# Nanobody design against a Bacteroidota 7TM-DISM domain protein

The target is a 7TM-DISM receptor extracellular domain-containing protein from Bacteroidota, and the binder is a 112-residue nanobody.

Target sequence: MAKLLLYTLILFSATVQAQSYDKWEIYQNRKEVSSFNNKKETSDERRVLLLNRFLEGPGFFVIEFQPAAEQAEWIRTIAFYDSTDKPIREYNNTLFLQIHNSEIAGIMEGRQKVRVYSWAVPKDPALAATVRVRRLLLCTLYTR

Starting nanobody: EVQLVESGGGLVQAGGSLRLSCVASGIDISKYLMAWYRQPPGNERDWVATIFKRHTNYADSVKGRFTVSRDNAKNTLYLQMNSLEPEDTATYYCWDSSTNIWGQGTLVTVSS

Here is the predicted structure of the unmutated complex.
Amino acid sequence: MAKLLLYTLILFSATVQAQSYDKWEIYQNRKEVSSFNNKKETSDERRVLLLNRFLEGPGFFVIEFQPAAEQAEWIRTIAFYDSTDKPIREYNNTLFLQIHNSEIAGIMEGRQKVRVYSWAVPKDPALAATVRVRRLLLCTLYTR
Amino acid sequence: EVQLVESGGGLVQAGGSLRLSCVASGIDISKYLMAWYRQPPGNERDWVATIFKRHTNYADSVKGRFTVSRDNAKNTLYLQMNSLEPEDTATYYCWDSSTNIWGQGTLVTVSS
Repeated sequence: MAKLLLYTLILFSATVQAQSYDKWEIYQNRKEVSSFNNKKETSDERRVLLLNRFLEGPGFFVIEFQPAAEQAEWIRTIAFYDSTDKPIREYNNTLFLQIHNSEIAGIMEGRQKVRVYSWAVPKDPALAATVRVRRLLLCTLYTR
Repeated sequence: EVQLVESGGGLVQAGGSLRLSCVASGIDISKYLMAWYRQPPGNERDWVATIFKRHTNYADSVKGRFTVSRDNAKNTLYLQMNSLEPEDTATYYCWDSSTNIWGQGTLVTVSS
């Protein structure tokens, strides 16, 4: 009895592989231009060059968030900020942001760089009032 | 050489349904963002739907009526169009993000 229960617990824990940290993927059309996770969170700025030929054509800028834990009770925002730390555009309640290249071109218009952040807050307003929001810098967007 | 060939267009009454197909050759559509666009008569080409990995997205005007899917074994992209309205009248195009290539289009006409 005890040996069978221990064997079962070992097998169960070996087959239940949860992602241990959050993962982010960023694409410009077909090209993955950045991929990272929280386990290797370094101070290095992730720079993404947006190519004009993609911005002028059909297609999409994509950010995918693959959370380590269930996100049902959280509202995740992905947001674009200018060089003076003022918001340009916010996308609320999303783990998969797909925006047309013309919209990204509008975000970048007249700007040398744009910082992309993400954060999450609890859906419960009472709990949300007790949480200090910390912005994660996903990347810095440049154009040419 | 990449080729995209749309089919399944035709004349349909309002409230009806059609299923469009886009057969691809020269690429593996399972690996890339694929999209449907449409061009209404006298207008610009508008986005309709995308599929990438397990994610599908739709223009607001078609949400709940249209469904994008793919059959990886047949290398074919589909657009199921239900509850069609006259405003859905357009030439429908398949688009491949990996090569930025369009198909030739298939005409859908929705009569009232």

The target's site consists mainly of strand residues (Glu25, Tyr27, Phe60, Val62, Glu64, Phe96, Gln98 and His100), bordered by loop residues Asn29, Arg30, Pro58 and Gly59 and by Ser102 in a helix. Numbering is sequential along each chain and follows no antibody scheme.

All structures and binding effects here are model predictions, so experiments could tell a different story. Each mutant is built from, and compared with, the best design so far, called the working design.

## 1. H55N

Substituting H55N in CDR2 weakens predicted binding. The binder's His55 hydrogen-bonds to target Glu64 and rests against Phe96, whereas the mutant has no reliable pose. The shorter asparagine may be unable to maintain both contacts in this setting.

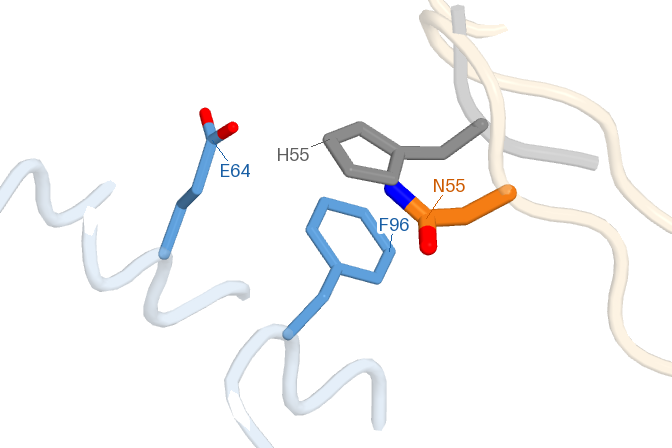
H55N near target Glu64 and Phe96, with the old side chain gray, the new one orange and target residues blue. Dashes in these pictures mark polar contacts in a single prediction; some don't hold up in repeat predictions, and the text doesn't count them.

## 2. S97D

S97D in CDR3 leaves predicted binding essentially unchanged. Serine only grazes the target's Asn29 and Arg30; aspartate sits against Asn29 but forms no hydrogen bond or salt bridge. The starting nanobody remains the working design.

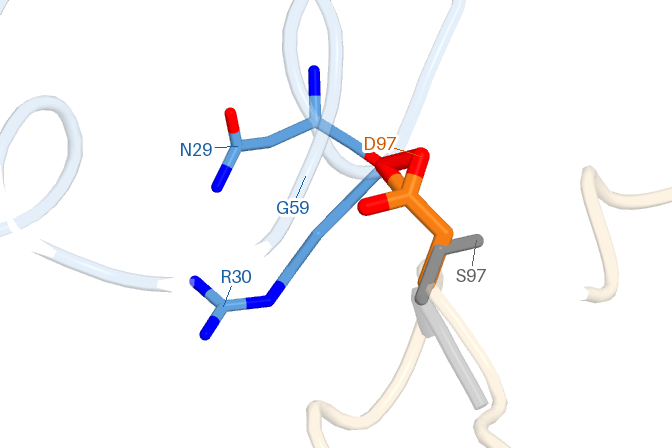
S97D beside target Asn29, Arg30 and Gly59.

## 3. F52K

The CDR2 substitution F52K is computed to be strongly unfavorable. The binder's Phe52 lies against target Tyr27 and Phe96, and with lysine there the complex cannot be placed with confidence. Lost aromatic packing, with nothing to compensate, is a plausible cause.

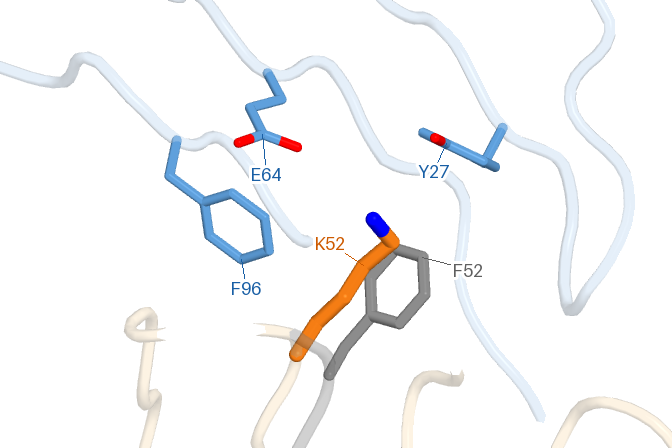
F52K with target Tyr27, Glu64 and Phe96.

## 4. T50P and F52K

Together in CDR2, T50P and F52K outperform the working design in silico. Pro50 keeps threonine's packing against target Phe60 and Gln98 but cannot make its hydrogen bond to Gln98. Lys52 retains contact with Phe96 and leaves Tyr27.

Elsewhere, binder Tyr37 gains a hydrogen bond to the target's Gly59 backbone, Trp47 meets His100, and the His55 backbone bonds to Gln98. Hydrogen bonds from binder Lys53 to Tyr27 and His55 to Glu64 disappear. Proline may reseat CDR2 in a way that accommodates lysine, although T50P is not tested alone. The pair is carried forward.

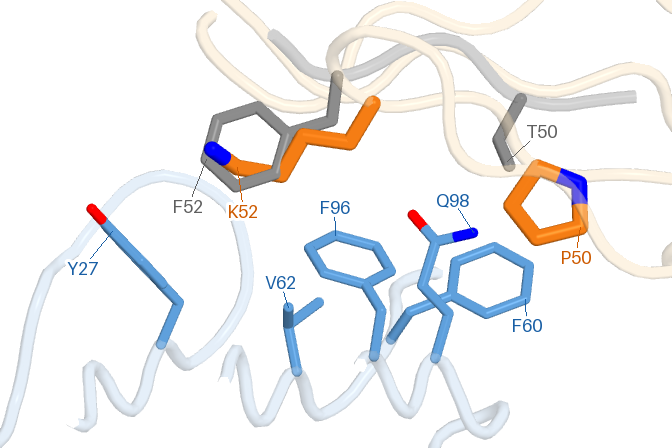
T50P and F52K among target Tyr27, Phe60, Val62, Phe96 and Gln98.

## 5. I51W

With I51W in CDR2, the modelled interaction gets much weaker. The binder's Ile51 hardly reaches target Gln98, so lost contacts do not explain why the mutant lacks a dependable pose. The bulky indole could disturb the shape of CDR2.

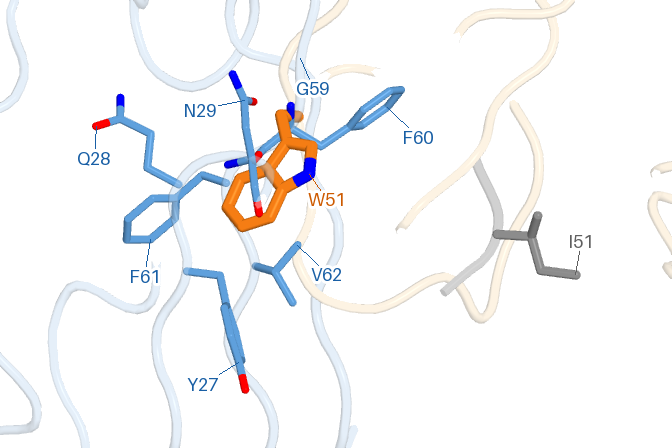
I51W laid onto the earlier design's pose, with target Tyr27 to Asn29 and Gly59 to Val62.

## 6. S97D

On the current working design, S97D has a positive predicted effect. Where serine merely brushes target Arg30, aspartate packs against Asn29 and Arg30 and hydrogen-bonds to the Arg30 backbone. Binder Lys52 also gains a salt bridge with Glu64, and Trp95 contacts Phe60.

The same substitution is neutral in mutant 2, which suggests that the altered CDR2 lets aspartate engage this polar loop. Asp97 joins the working design.

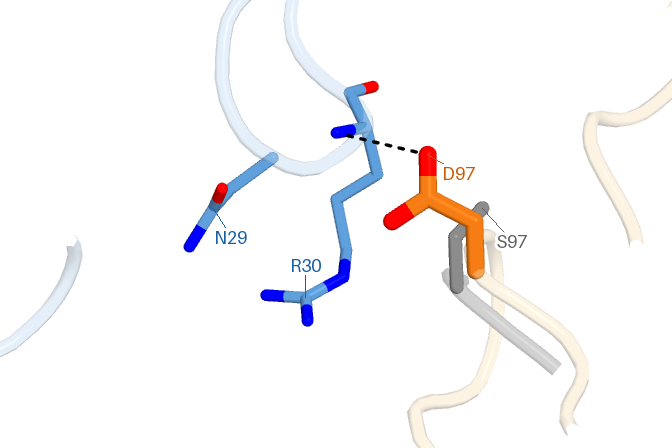
S97D next to target Asn29 and Arg30.

## 7. P50R

P50R in CDR2 underperforms by a wide margin in silico. Proline fits against the target's Phe60 and Gln98, while arginine yields no trustworthy pose. A long, charged side chain probably suits this close, partly nonpolar space poorly.

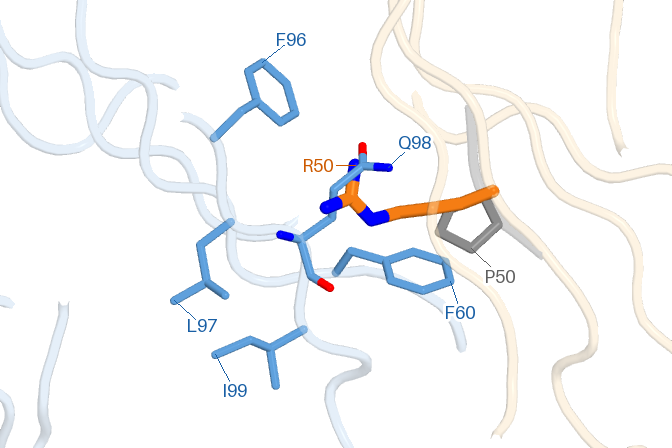
P50R laid onto the earlier design's pose, with target Phe60 and Phe96 to Ile99.

## 8. K52P

Predicted binding is far weaker with K52P in CDR2. The binder's Lys52 pairs with target Glu64 and touches Phe96; the mutant's placement is uncertain. Proline has neither lysine's charge nor its reach, and may also strain the loop.

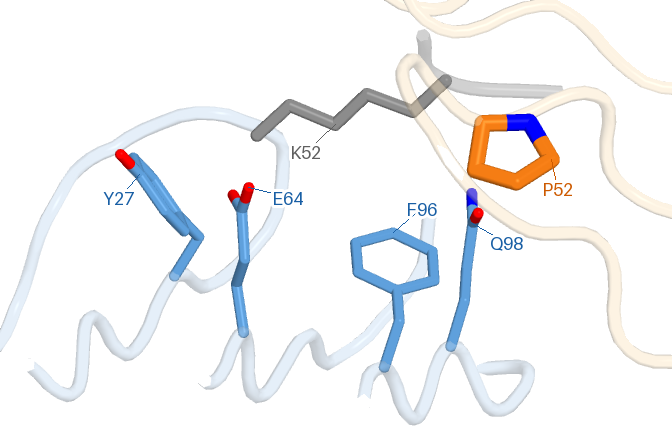
K52P near target Tyr27, Glu64, Phe96 and Gln98.

## 9. L33W

The predicted effect of L33W in CDR1 is strongly negative. Leucine makes a hydrophobic contact with the target's Phe60, but tryptophan produces no convincing complex. Its rings are likely too large for the available space.

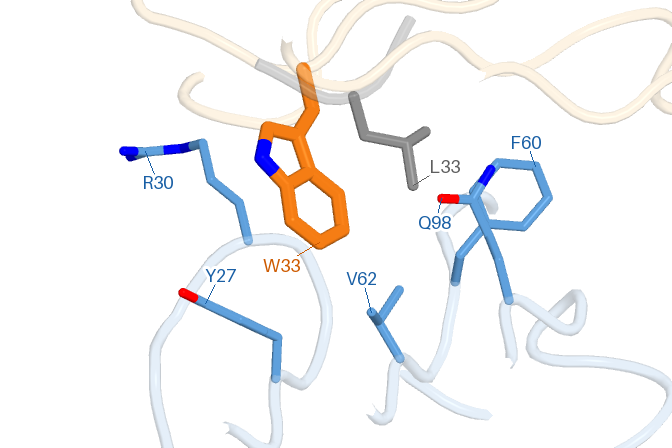
L33W among target Tyr27, Arg30, Phe60, Val62 and Gln98.

## 10. D97L

D97L in CDR3 makes the modelled interaction much weaker. Aspartate's packing on target Asn29 and Arg30 and its hydrogen bond to the Arg30 backbone give way to an unresolved pose. Leucine's side chain cannot hydrogen-bond and seems ill suited to this polar loop.

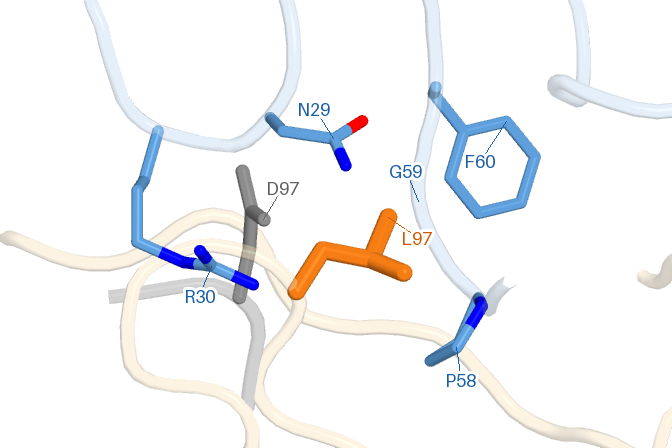
D97L laid onto the earlier design's pose, with target Asn29, Arg30 and Pro58 to Phe60.

## 11. I51R

I51R in CDR2 is computed to be roughly neutral. Like isoleucine, arginine only skims target Gln98, and binder Tyr37 loses its contact with His100. The position appears to contribute little directly, perhaps tolerating a flexible chain better than rigid tryptophan. Ile51 stays.

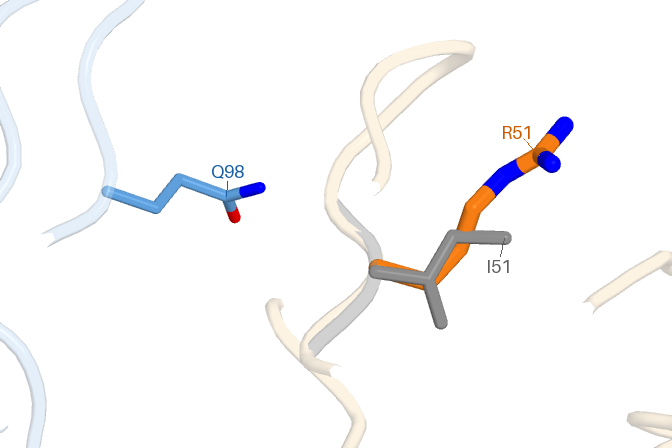
I51R beside target Gln98.

## 12. L33A

L33A in CDR1 greatly weakens predicted binding. Unlike leucine, which reaches target Phe60, alanine makes no stable contact. Binder Tyr37 also leaves Phe60, the Lys52 salt bridge to Glu64 breaks, and the His55 backbone loses its bond to Gln98. Taken with L33W, this suggests that a mid-sized side chain here helps seat the wider interface.

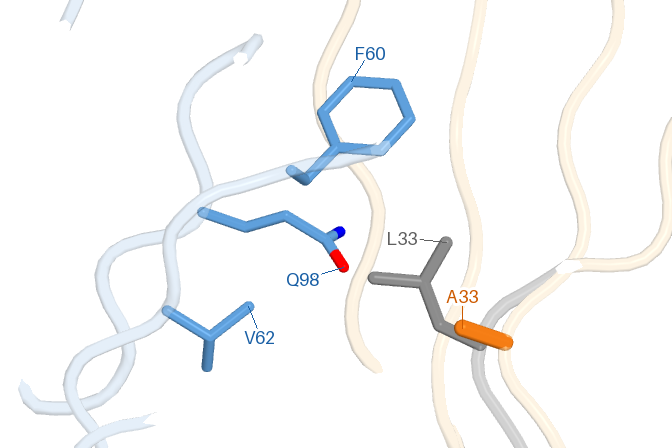
L33A with target Phe60, Val62 and Gln98.

## 13. D97I

The CDR3 substitution D97I is computed to be highly unfavorable. It removes the aspartate that engages target Asn29 and Arg30, and no credible pose emerges. The resemblance to D97L points to a need for polarity, since differently branched hydrophobic residues fare alike.

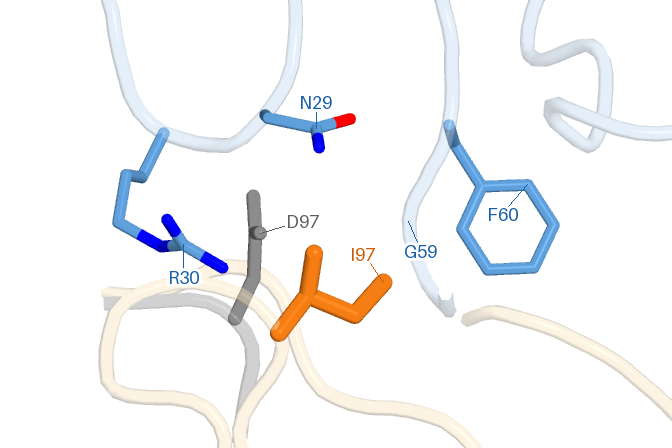
D97I laid onto the earlier design's pose, with target Asn29, Arg30, Gly59 and Phe60.

## 14. H55N

With the present CDR2, H55N strengthens predicted binding. Asparagine preserves histidine's packing on target Phe96 and its backbone hydrogen bond to Gln98. Binder Tyr37 shifts its hydrogen bond from the target's Gly59 backbone to that of Pro58, while Pro50 leaves Gln98 and Lys52 leaves Phe96.

These contacts do not clearly explain the gain. Unlike in mutant 1, however, His55 has no bond to Glu64 to lose, which may make it replaceable. Asn55 is carried forward.

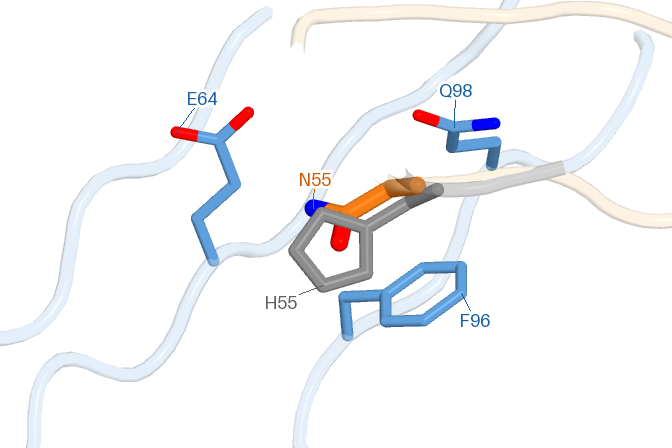
H55N near target Glu64, Phe96 and Gln98.

## 15. K52N and T56M

Combining K52N and T56M in CDR2 has a large negative predicted effect. The binder's Lys52 forms a salt bridge with target Glu64, Thr56 lightly touches Phe96 and Gln98, and the mutant has no well-defined pose. Losing the charge pair is a plausible cause, but the substitutions cannot be judged separately.

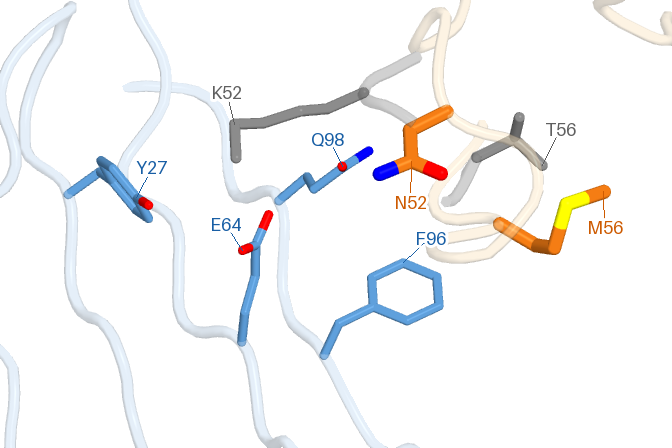
K52N and T56M laid onto the earlier design's pose, with target Tyr27, Glu64, Phe96 and Gln98.

## What the predictions favor

The best design overall is mutant 14, carrying T50P, F52K, H55N and S97D. It far outperforms the starting nanobody in silico, and its interface is modelled with confidence.

Final nanobody: EVQLVESGGGLVQAGGSLRLSCVASGIDISKYLMAWYRQPPGNERDWVAPIKKRNTNYADSVKGRFTVSRDNAKNTLYLQMNSLEPEDTATYYCWDDSTNIWGQGTLVTVSS

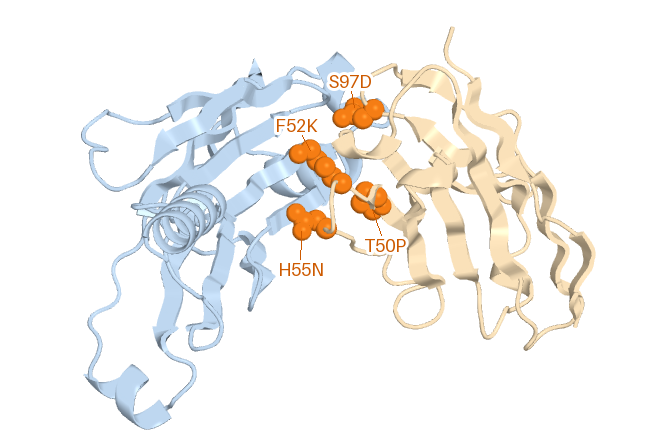
The final complex, with the target pale blue, the binder pale orange and side chains that differ from the start as orange spheres.

The predictions favor a snug, largely hydrophobic surface around target Phe60, supplied by binder Leu33, Ala35, Tyr37, Trp47, Pro50 and Trp95. Tyr37 also hydrogen-bonds to target His100 and the Pro58 backbone, while binder Trp102 packs against Pro58.

Around this patch, they favor positive charge from binder Lys52 and Lys53 facing Glu64, hydrogen bonds to Gln98 from Asn57 and the Asn55 backbone, and a short, polar Asp97 against the Arg30 loop. Context matters: Lys52 succeeds only alongside Pro50, and Asn55 and Asp97 help only in designs carrying that pair.

The predictions argue against tryptophan or alanine at binder position 33, arginine at 50, tryptophan at 51, proline at 52, and hydrophobic leucine or isoleucine at 97.